# Shaping a minibinder for a DUF4404 family protein

Our starting design is a minibinder of 64 residues, arranged in three helices. Its target is a DUF4404 family protein from Amycolatopsis. I would like to tell you how it sits on that target, but the prediction does not settle on any placement we can trust. Whenever I describe a structure or an effect on binding, it has been computed rather than measured.

Here is the target: MGDRFDLRGAHVSGSAVGSHSRVYHQSGPGLPVADLLAALAAARADIVAAAPEADRDEVRAEVGKIEEELQRDTPRGTVVANRWQTVTTVVGAISEPLVKITELITKLFG

And here is the starting binder: QKNNFAFLNAIIRFMELLRKIAKGEAEKEARRFYREAFKKSGGDSKELQKAIEEAEKKFKKLLQ

This is the structural model for those sequences.
């Protein structure tokens, strides 16, 4: 942990957790794709579980394709946004993780 | 001009509204309203944007 004033957008990248606060270590302005990938990985199970059972395989596949696109040398924002729109439409509900991912996509590509 | 992100921005606007509504029955009703509007919109950003404008009018009084 180890941050003295960490209240606002702090992000922890280690396993030192459970004491009091998070540390935002991403000081490199060139890592917005990494933030989005981390948010997707953290929310993946919740996103899939929020989908109707019959649609979970489709949602899982769409999230995977978004992750694949983000790993390209030049990710295409329209592909990411269109696939994410599909995920949110199939899930049909709004939650904090979905909004956070939506915000990251919009900031990165919008 | 078309904006591929209009739908995503509509989602962000509605969550901002929900964050301002006091926790309780008003928040639950607003979430239900959004969920139904989102499903009826079928992913159409114009329909969702209309629903957000309606929700802002309906629930904004609760923000006082």
């Amino acid at each position: 942990m180890g941050d003295r004033f960490d209240l606002r957008g702090a992000h922890v990248s280690g396993s030192a957790v459970g004491s009091h606060s998070r540390v935002y270590h991403q000081s490199g302005p060139g890592l917005p794709v990494a933030d989005l990938l981390a948010a997707l990985a953290a929310a993946r199970a919740d996103i899939v579980a929020a989908a109707p059972e019959a649609d979970r395989d489709e949602v899982r596949a769409e999230v995977g394709k978004i992750e694949e696109e983000l790993q390209r040398d030049t990710p295409r924002g329209t592909v990411v946004a269109n696939r994410w729109q599909t995920v949110t439409t199939v899930v049909g509900a709004i939650s904090e993780p979905l909004v956070k991912i939506t915000e990251l996509i919009t900031k990165l590509f919008g | 001009q078309k904006n591929n992100f209009a739908f995503l921005n509509a989602i962000i606007r509605f969550m901002e509204l929900l964050r301002k509504i006091a926790k309780g029955e008003a928040e639950k009703e607003a979430r239900r309203f959004y969920r139904e509007a989102f499903k009826k919109s079928g992913g159409d950003s114009k329909e969702l944007q209309k629903a957000i404008e309606e929700a802002e009018k309906k629930f904004k009084k609760l923000l006082q």

Each design is built from the best one so far, which I call the baseline, and is compared with it. Mutations are always in the binder.

## Binder helices 1 and 2

We begin with L8W/M15R/G42T versus the starting baseline: weaker predicted binding. On helix 1, Leu8 becomes a bulky tryptophan and the oily Met15 a charged arginine, while loop residue Gly42 gives up its flexibility. Any of these could be costly, but with neither binder reliably placed, I cannot point to a lost contact.

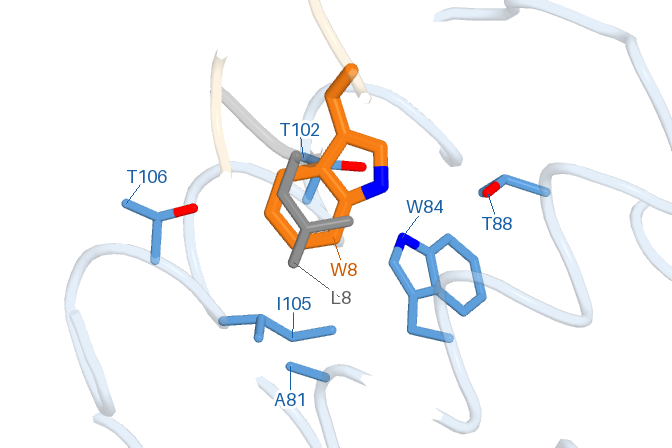
L8W near target Ala81, Trp84, Thr102 and Ile105, with the old side chain in gray, the new one in orange and the target's residues in blue. The close-ups each come from a single predicted structure, whose polar contacts are dashed; the discussion ignores those that don't recur across predictions.

The predicted affinity of M15G/L18I/A30Y/K39R, set against the baseline, comes out about even. Gly15, with no side chain, only grazes target Val99, and Arg39 on helix 2 brushes target Gly92. Binder Ile18 and Tyr30 make no lasting contact. None of the new residues takes a real hold, and we keep the starting design.

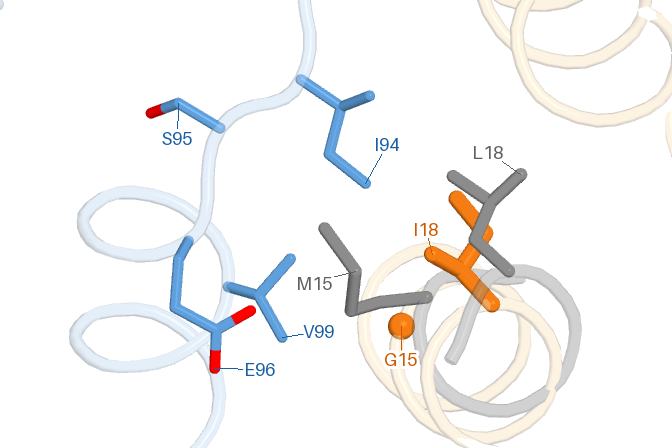
M15G and L18I beside target Ile94, Ser95, Glu96 and Val99.

Think of F5H/R19N/R31M as a downgrade to predicted binding. Helix 1 trades the hydrophobic ring of Phe5 for a more polar one, and helices 1 and 2 each lose an arginine. The placement remains uncertain, so contacts offer no explanation.

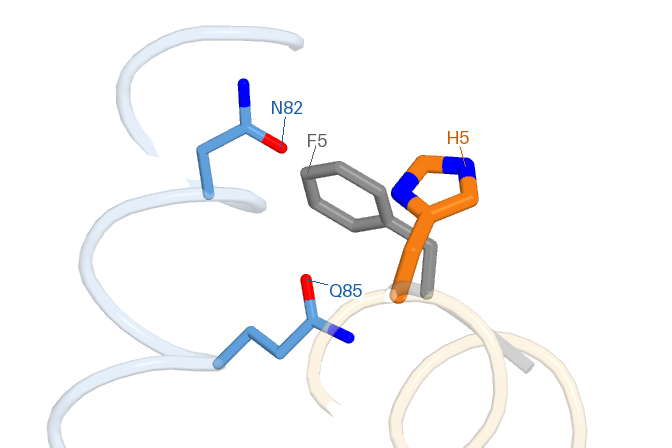
F5H near target Asn82 and Gln85, with the old binder laid onto the new pose.

The modelled interface after F5D/I12K/R31L/Y34I is plausibly less stable. Charges replace hydrophobic side chains at positions 5 and 12 on helix 1, while positions 31 and 34 on helix 2 turn aliphatic. Helix 1 may miss that oily surface, although four simultaneous mutations and no dependable pose make this a guess.

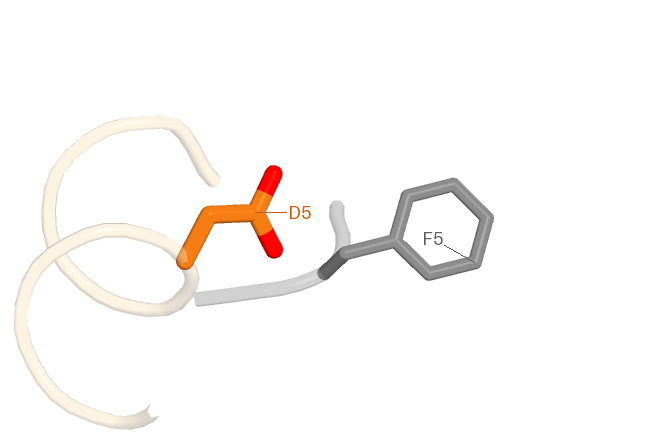
F5D, with the old binder laid onto the new pose and no target residue close enough to draw.

Now a single mutation, F7D, versus the baseline: weaker in the prediction. An aromatic ring on helix 1 gives way to a short, negatively charged side chain. Aspartate is costly to bury and is a poor helix former, so either property might matter, but we have no trustworthy pose to check.

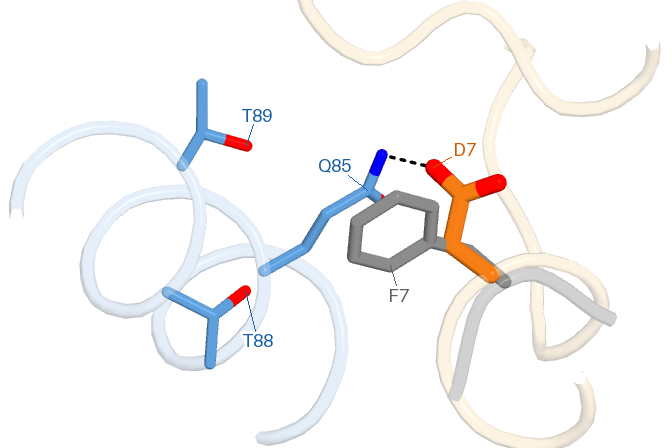
F7D beside target Gln85, Thr88 and Thr89.

For F7K/N9Q/I12Q, the computed affinity comes out behind the baseline. Binder Phe7 and Ile12 become polar, and the amide at position 9 grows longer. Again the binder finds no definite seat. Like the previous design, this one removes hydrophobic surface from helix 1, which may be the shared problem.

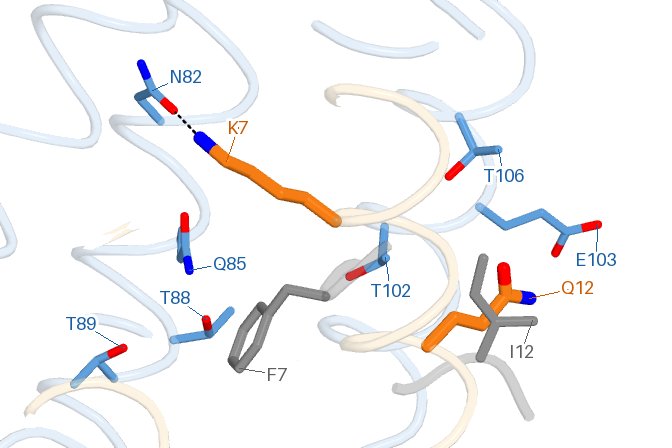
I12Q and F7K near target Gln85, Thr89, Thr102 and Glu103.

You can treat R35S as roughly neutral for predicted binding. A long, charged side chain on helix 2 shrinks to serine, which skims the target loop at Gly92, Ala93 and Ile94. So light a touch apparently adds little, and the baseline stays.

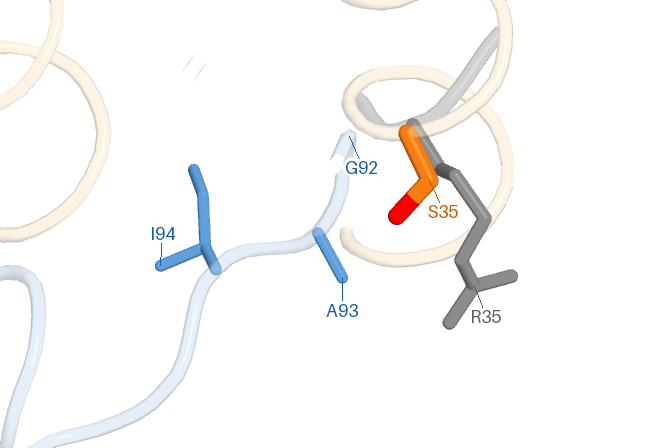
R35S beside target Gly92, Ala93 and Ile94.

After L8V/I11M/F38L, the predicted interface is plausibly less stable. All three positions stay hydrophobic, so this is mainly a change of shape: shorter at 8 and more flexible at 11 on helix 1, smaller and no longer aromatic at 38 on helix 2. The pose is unresolved, and this design alone cannot tell us which change matters.

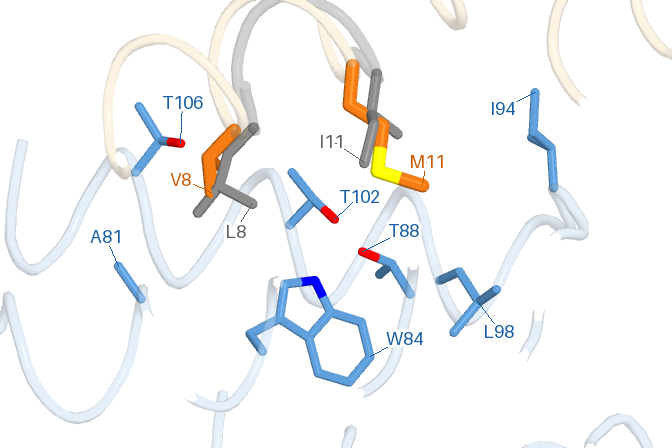
L8V and I11M among target Ala81, Trp84, Ile94, Leu98 and Thr102.

F5S against the baseline: weaker computed binding. Here the ring at position 5 is replaced by a small polar group, with nothing else altered. There are no reliable contacts to inspect, but the histidine and aspartate designs point the same way, so I infer that this position prefers a large hydrophobic side chain.

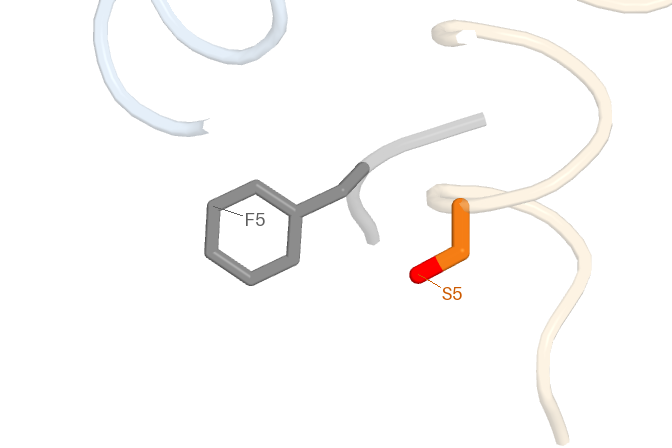
F5S, with the old binder superimposed on the new pose and no target residue within drawing distance.

The predicted affinity of F38L by itself comes out far ahead of the starting design, and this becomes our new baseline. Where the phenylalanine version had no clear placement, Leu38 now rests against target Gly92. Glycine has no side chain and lets a neighbor come close to the backbone, and perhaps leucine fits there better than a broad, rigid ring. That modest contact hardly explains the size of the gain, though.

Recall that L8V/I11M/F38L contains this same mutation. Evidently L8V, I11M or the pair more than cancels its benefit.

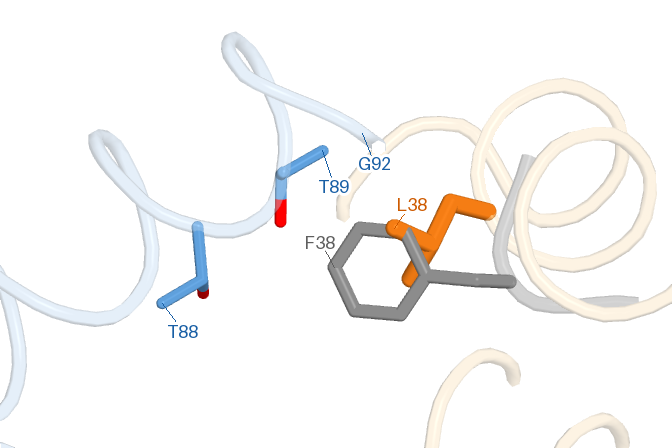
F38L beside target Thr88, Thr89 and Gly92.

## The ends of helix 1 and the target loop

Think of N4I as an upgrade to predicted binding, and one we carry forward. Near the start of helix 1, Asn4 lies against target Ala81 and forms a hydrogen bond with target Asn82. Ile4 gives up that bond but packs across Ala81, Asn82 and Gln85.

Why would polar neighbors welcome an oily residue? Their side chains also offer carbon surface, and an exposed hydrogen bond must compete with water. The broader packing probably outweighs the bond.

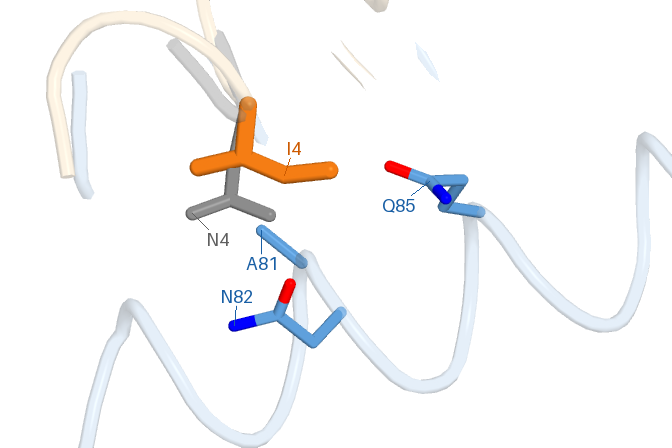
N4I beside target Ala81, Asn82 and Gln85.

The modelled interface after I4N/Y34F/L38F/K39R is plausibly far less stable. Asn4 leaves the patch that isoleucine covers and only grazes target Thr78. On helix 2, Phe34 loses the tyrosine's contacts with target Gly92 and Ile94, Phe38 takes up that spot, and position 39 still has no steady partner.

Contacts shift elsewhere too. Binder Leu8 moves from target Thr106 to Trp84 and Ile105, binder Ile11 from target Ile94 to Thr102, and binder Leu48 leaves target Gln85. This design undoes both of our accepted mutations, which is the likeliest explanation, so we cannot judge Y34F separately.

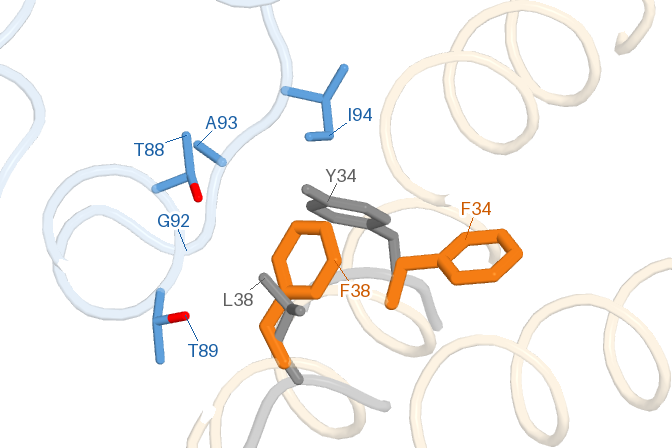
L38F and Y34F near target Thr88, Thr89, Gly92 and Ile94.

Next, F7Y/N9R/E16K/R19L versus the baseline: stronger predicted binding, and we keep all four. Walk along helix 1 with me. Tyr7 packs against target Gln85, just as phenylalanine does. Arg9 settles onto target Thr106, which the shorter asparagine hardly reaches. Glu16 has no lasting contact, whereas Lys16 lies against target Val99 and forms a salt bridge with target Glu103. Leu19 gives up the arginine's salt bridge to target Glu96 and instead packs along Ile94, Ser95 and Glu96.

Meanwhile, binder Phe5 leaves target Thr106 and gains Gly77 and Thr78, binder Met15 gains target Leu98, and binder Ile11 and Phe14 release target Ile94. The charge pairing at 16 and the packing at 19 both make chemical sense, but the credit belongs to the group.

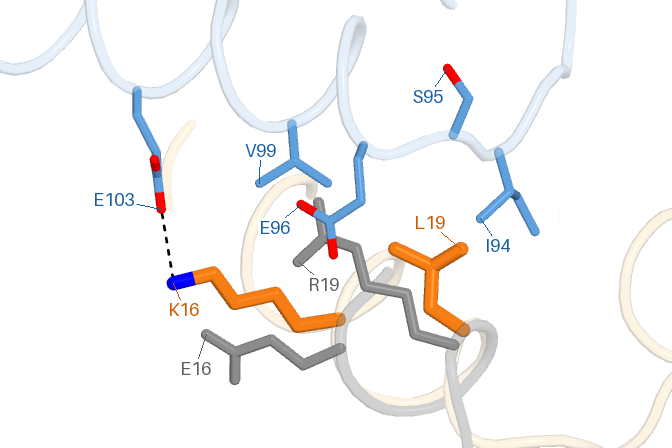
R19L and E16K near target Ile94, Glu96, Val99 and Glu103, with the old binder laid onto the new pose.

## Helix 1 against the target helices

The computed affinity of L8R, set against this baseline, comes out far behind. Leu8 nestles between two target helices, touching Ala81, Trp84 and Gln85 on one and Thr102 and Thr106 on the other. With arginine there, the binder can no longer be placed with confidence. The likely reason is that a long, charged side chain cannot fit this snug site or make up for the water it sheds.

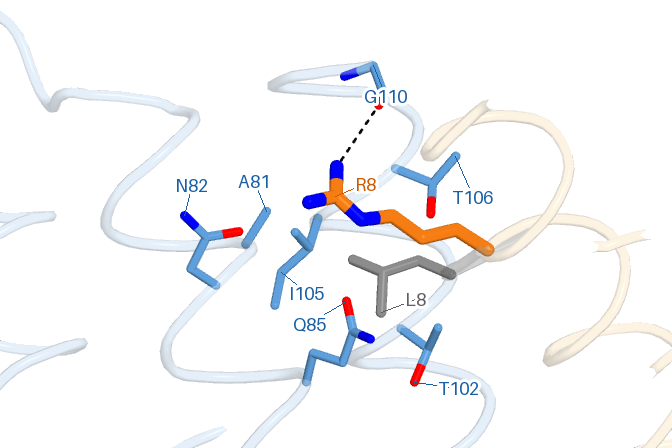
L8R among target Ala81, Gln85, Thr102, Ile105 and Thr106.

Think of I4V as about neutral for predicted binding. Valine is one carbon smaller than isoleucine, yet it covers the same target residues, Ala81, Asn82 and Gln85. A branched hydrophobic side chain of either size seems to serve, and the baseline retains Ile4.

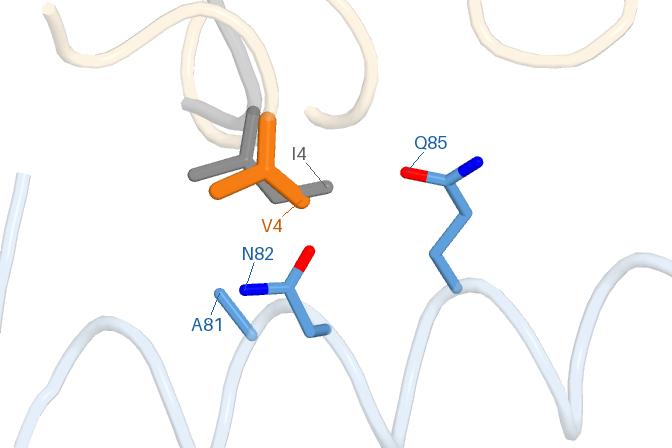
I4V beside target Ala81, Asn82 and Gln85.

With I4N/L19R/L38F, the computed interface is plausibly much less stable. Asn4 recovers its hydrogen bond to target Asn82 but loses the packing against Asn82 and Gln85. Arg19 loses the leucine's hold around target Ile94 without regaining its salt bridge. Phe38 presses on target Gly92 and Ile94, whereas the baseline's Leu38 only brushes target Thr88 and Thr89.

Elsewhere, binder Tyr7 gains a hydrogen bond to target Thr89, and binder Phe5 shifts from target Thr78 to Thr106, which binder Leu8 and Arg9 both release. Notice that new hydrogen bonds and closer contact at 38 do not guarantee a better design. The result agrees with the single mutations at 4 and 38, while the share owed to L19R stays unknown.

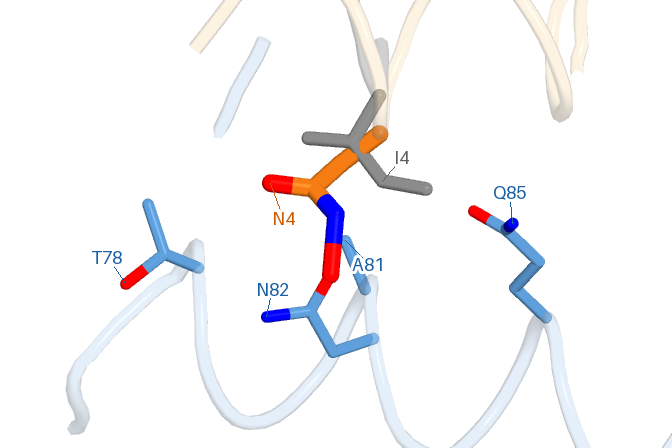
I4N near target Thr78, Ala81, Asn82 and Gln85.

Q1A/F5R/L8I/L38E versus the baseline: far weaker predicted binding, with no dependable pose left. In the baseline, Gln1 has no regular partner, but Phe5 spans target Gly77, Thr78, Ala81, Phe109 and Gly110. Arginine puts a charge in place of that ring, isoleucine moves the branch point of the closely fitted Leu8, and glutamate brings another charge to position 38. Each of those three is a reasonable suspect, and we cannot separate them.

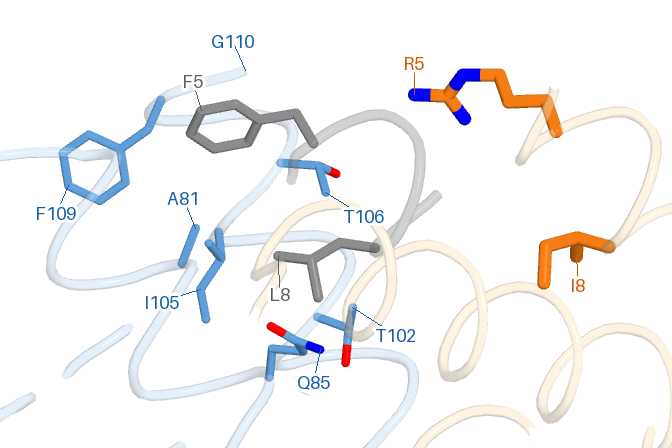
L8I and F5R near target Ala81, Thr106, Phe109 and Gly110, with the variant laid onto the earlier design's pose.

## Binder helices 2 and 3

The predicted affinity of K39R comes out about level with the baseline. Lys39 on helix 2 just reaches target Thr89, and arginine keeps the charge but makes no persistent contact. This looks like the rim of the interface, where a conservative swap matters little. We stay with lysine.

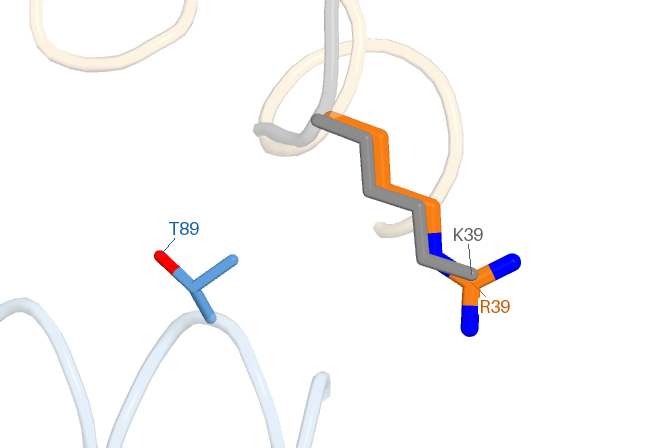
K39R near target Thr89.

Think of E27F/Q49R/F59Y as an upgrade to predicted binding, which makes it the new baseline. On helix 2, Glu27 has no steady hold on the target, whereas Phe27 packs against target Ile94, and binder Arg31 now joins it there. Positions 49 and 59 on helix 3 make no lasting target contact before or after. Covering a hydrophobic loop residue with an aromatic ring is the most direct explanation, although the helix 3 mutations could contribute through the binder's own fold.

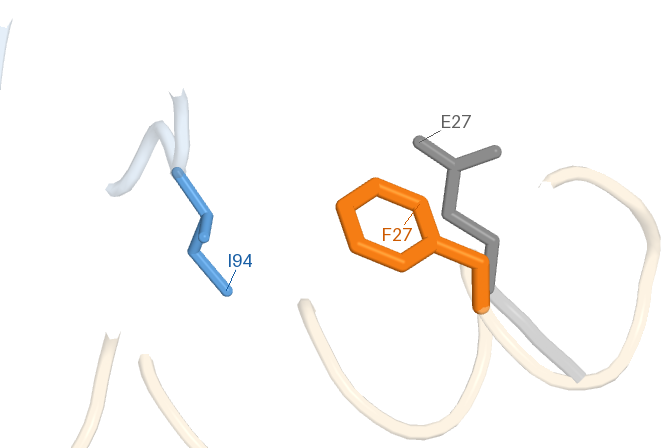
E27F beside target Ile94.

## The whole interface

That brings us to the best design overall, which carries N4I/F7Y/N9R/E16K/R19L/E27F/F38L/Q49R/F59Y.

Its sequence is: QKNIFAYLRAIIRFMKLLLKIAKGEAFKEARRFYREALKKSGGDSKELRKAIEEAEKKYKKLLQ

It is predicted to bind far better than the starting design, and its interface is modelled with confidence. Helix 1 runs along two target helices and reaches the loop between them, while helix 2 covers that loop at Gly92 and Ile94.

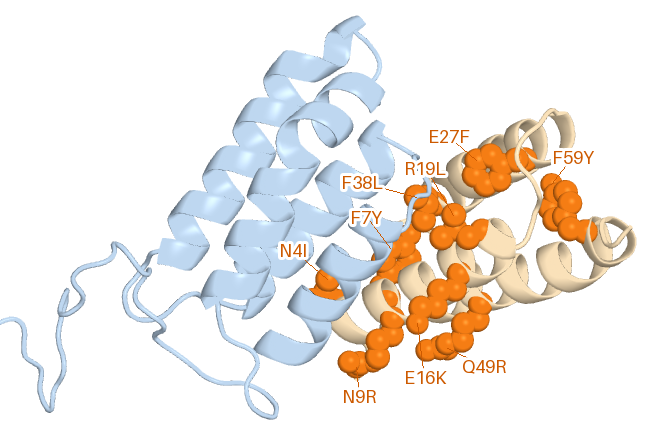
The whole final complex, with the target in pale blue, the binder in pale orange and the side chains that differ from the start as orange spheres.

So what does this target want from a binder? The predictions favor a hydrophobic stripe along helix 1. It starts with isoleucine or valine at 4, against target Ala81, Asn82 and Gln85, then phenylalanine at 5, reaching target Phe109, and leucine at 8, between the target helices. It continues with Ile12 on target Thr102 and Glu103, and Met15 on target Ile94, Leu98 and Val99. Along its edges, the favored designs have an aromatic ring at 7 against target Gln85, arginine at 9 on target Thr106, and lysine at 16 paired with target Glu103, though those choices arrive as a group.

At the loop, the predictions favor surrounding target Ile94, here with binder Leu18, Leu19, Phe27, Arg31 and Tyr34, none of them tested alone. Close by, they strongly favor leucine over phenylalanine at 38, despite its light contact.

What they disfavor is a charge at 8, a small polar residue at 5, aspartate at 7, and asparagine at 4, even with its hydrogen bond. If you follow these predictions, you will give this target well-fitted hydrophobic side chains at the center of the interface and keep the charges along its edges.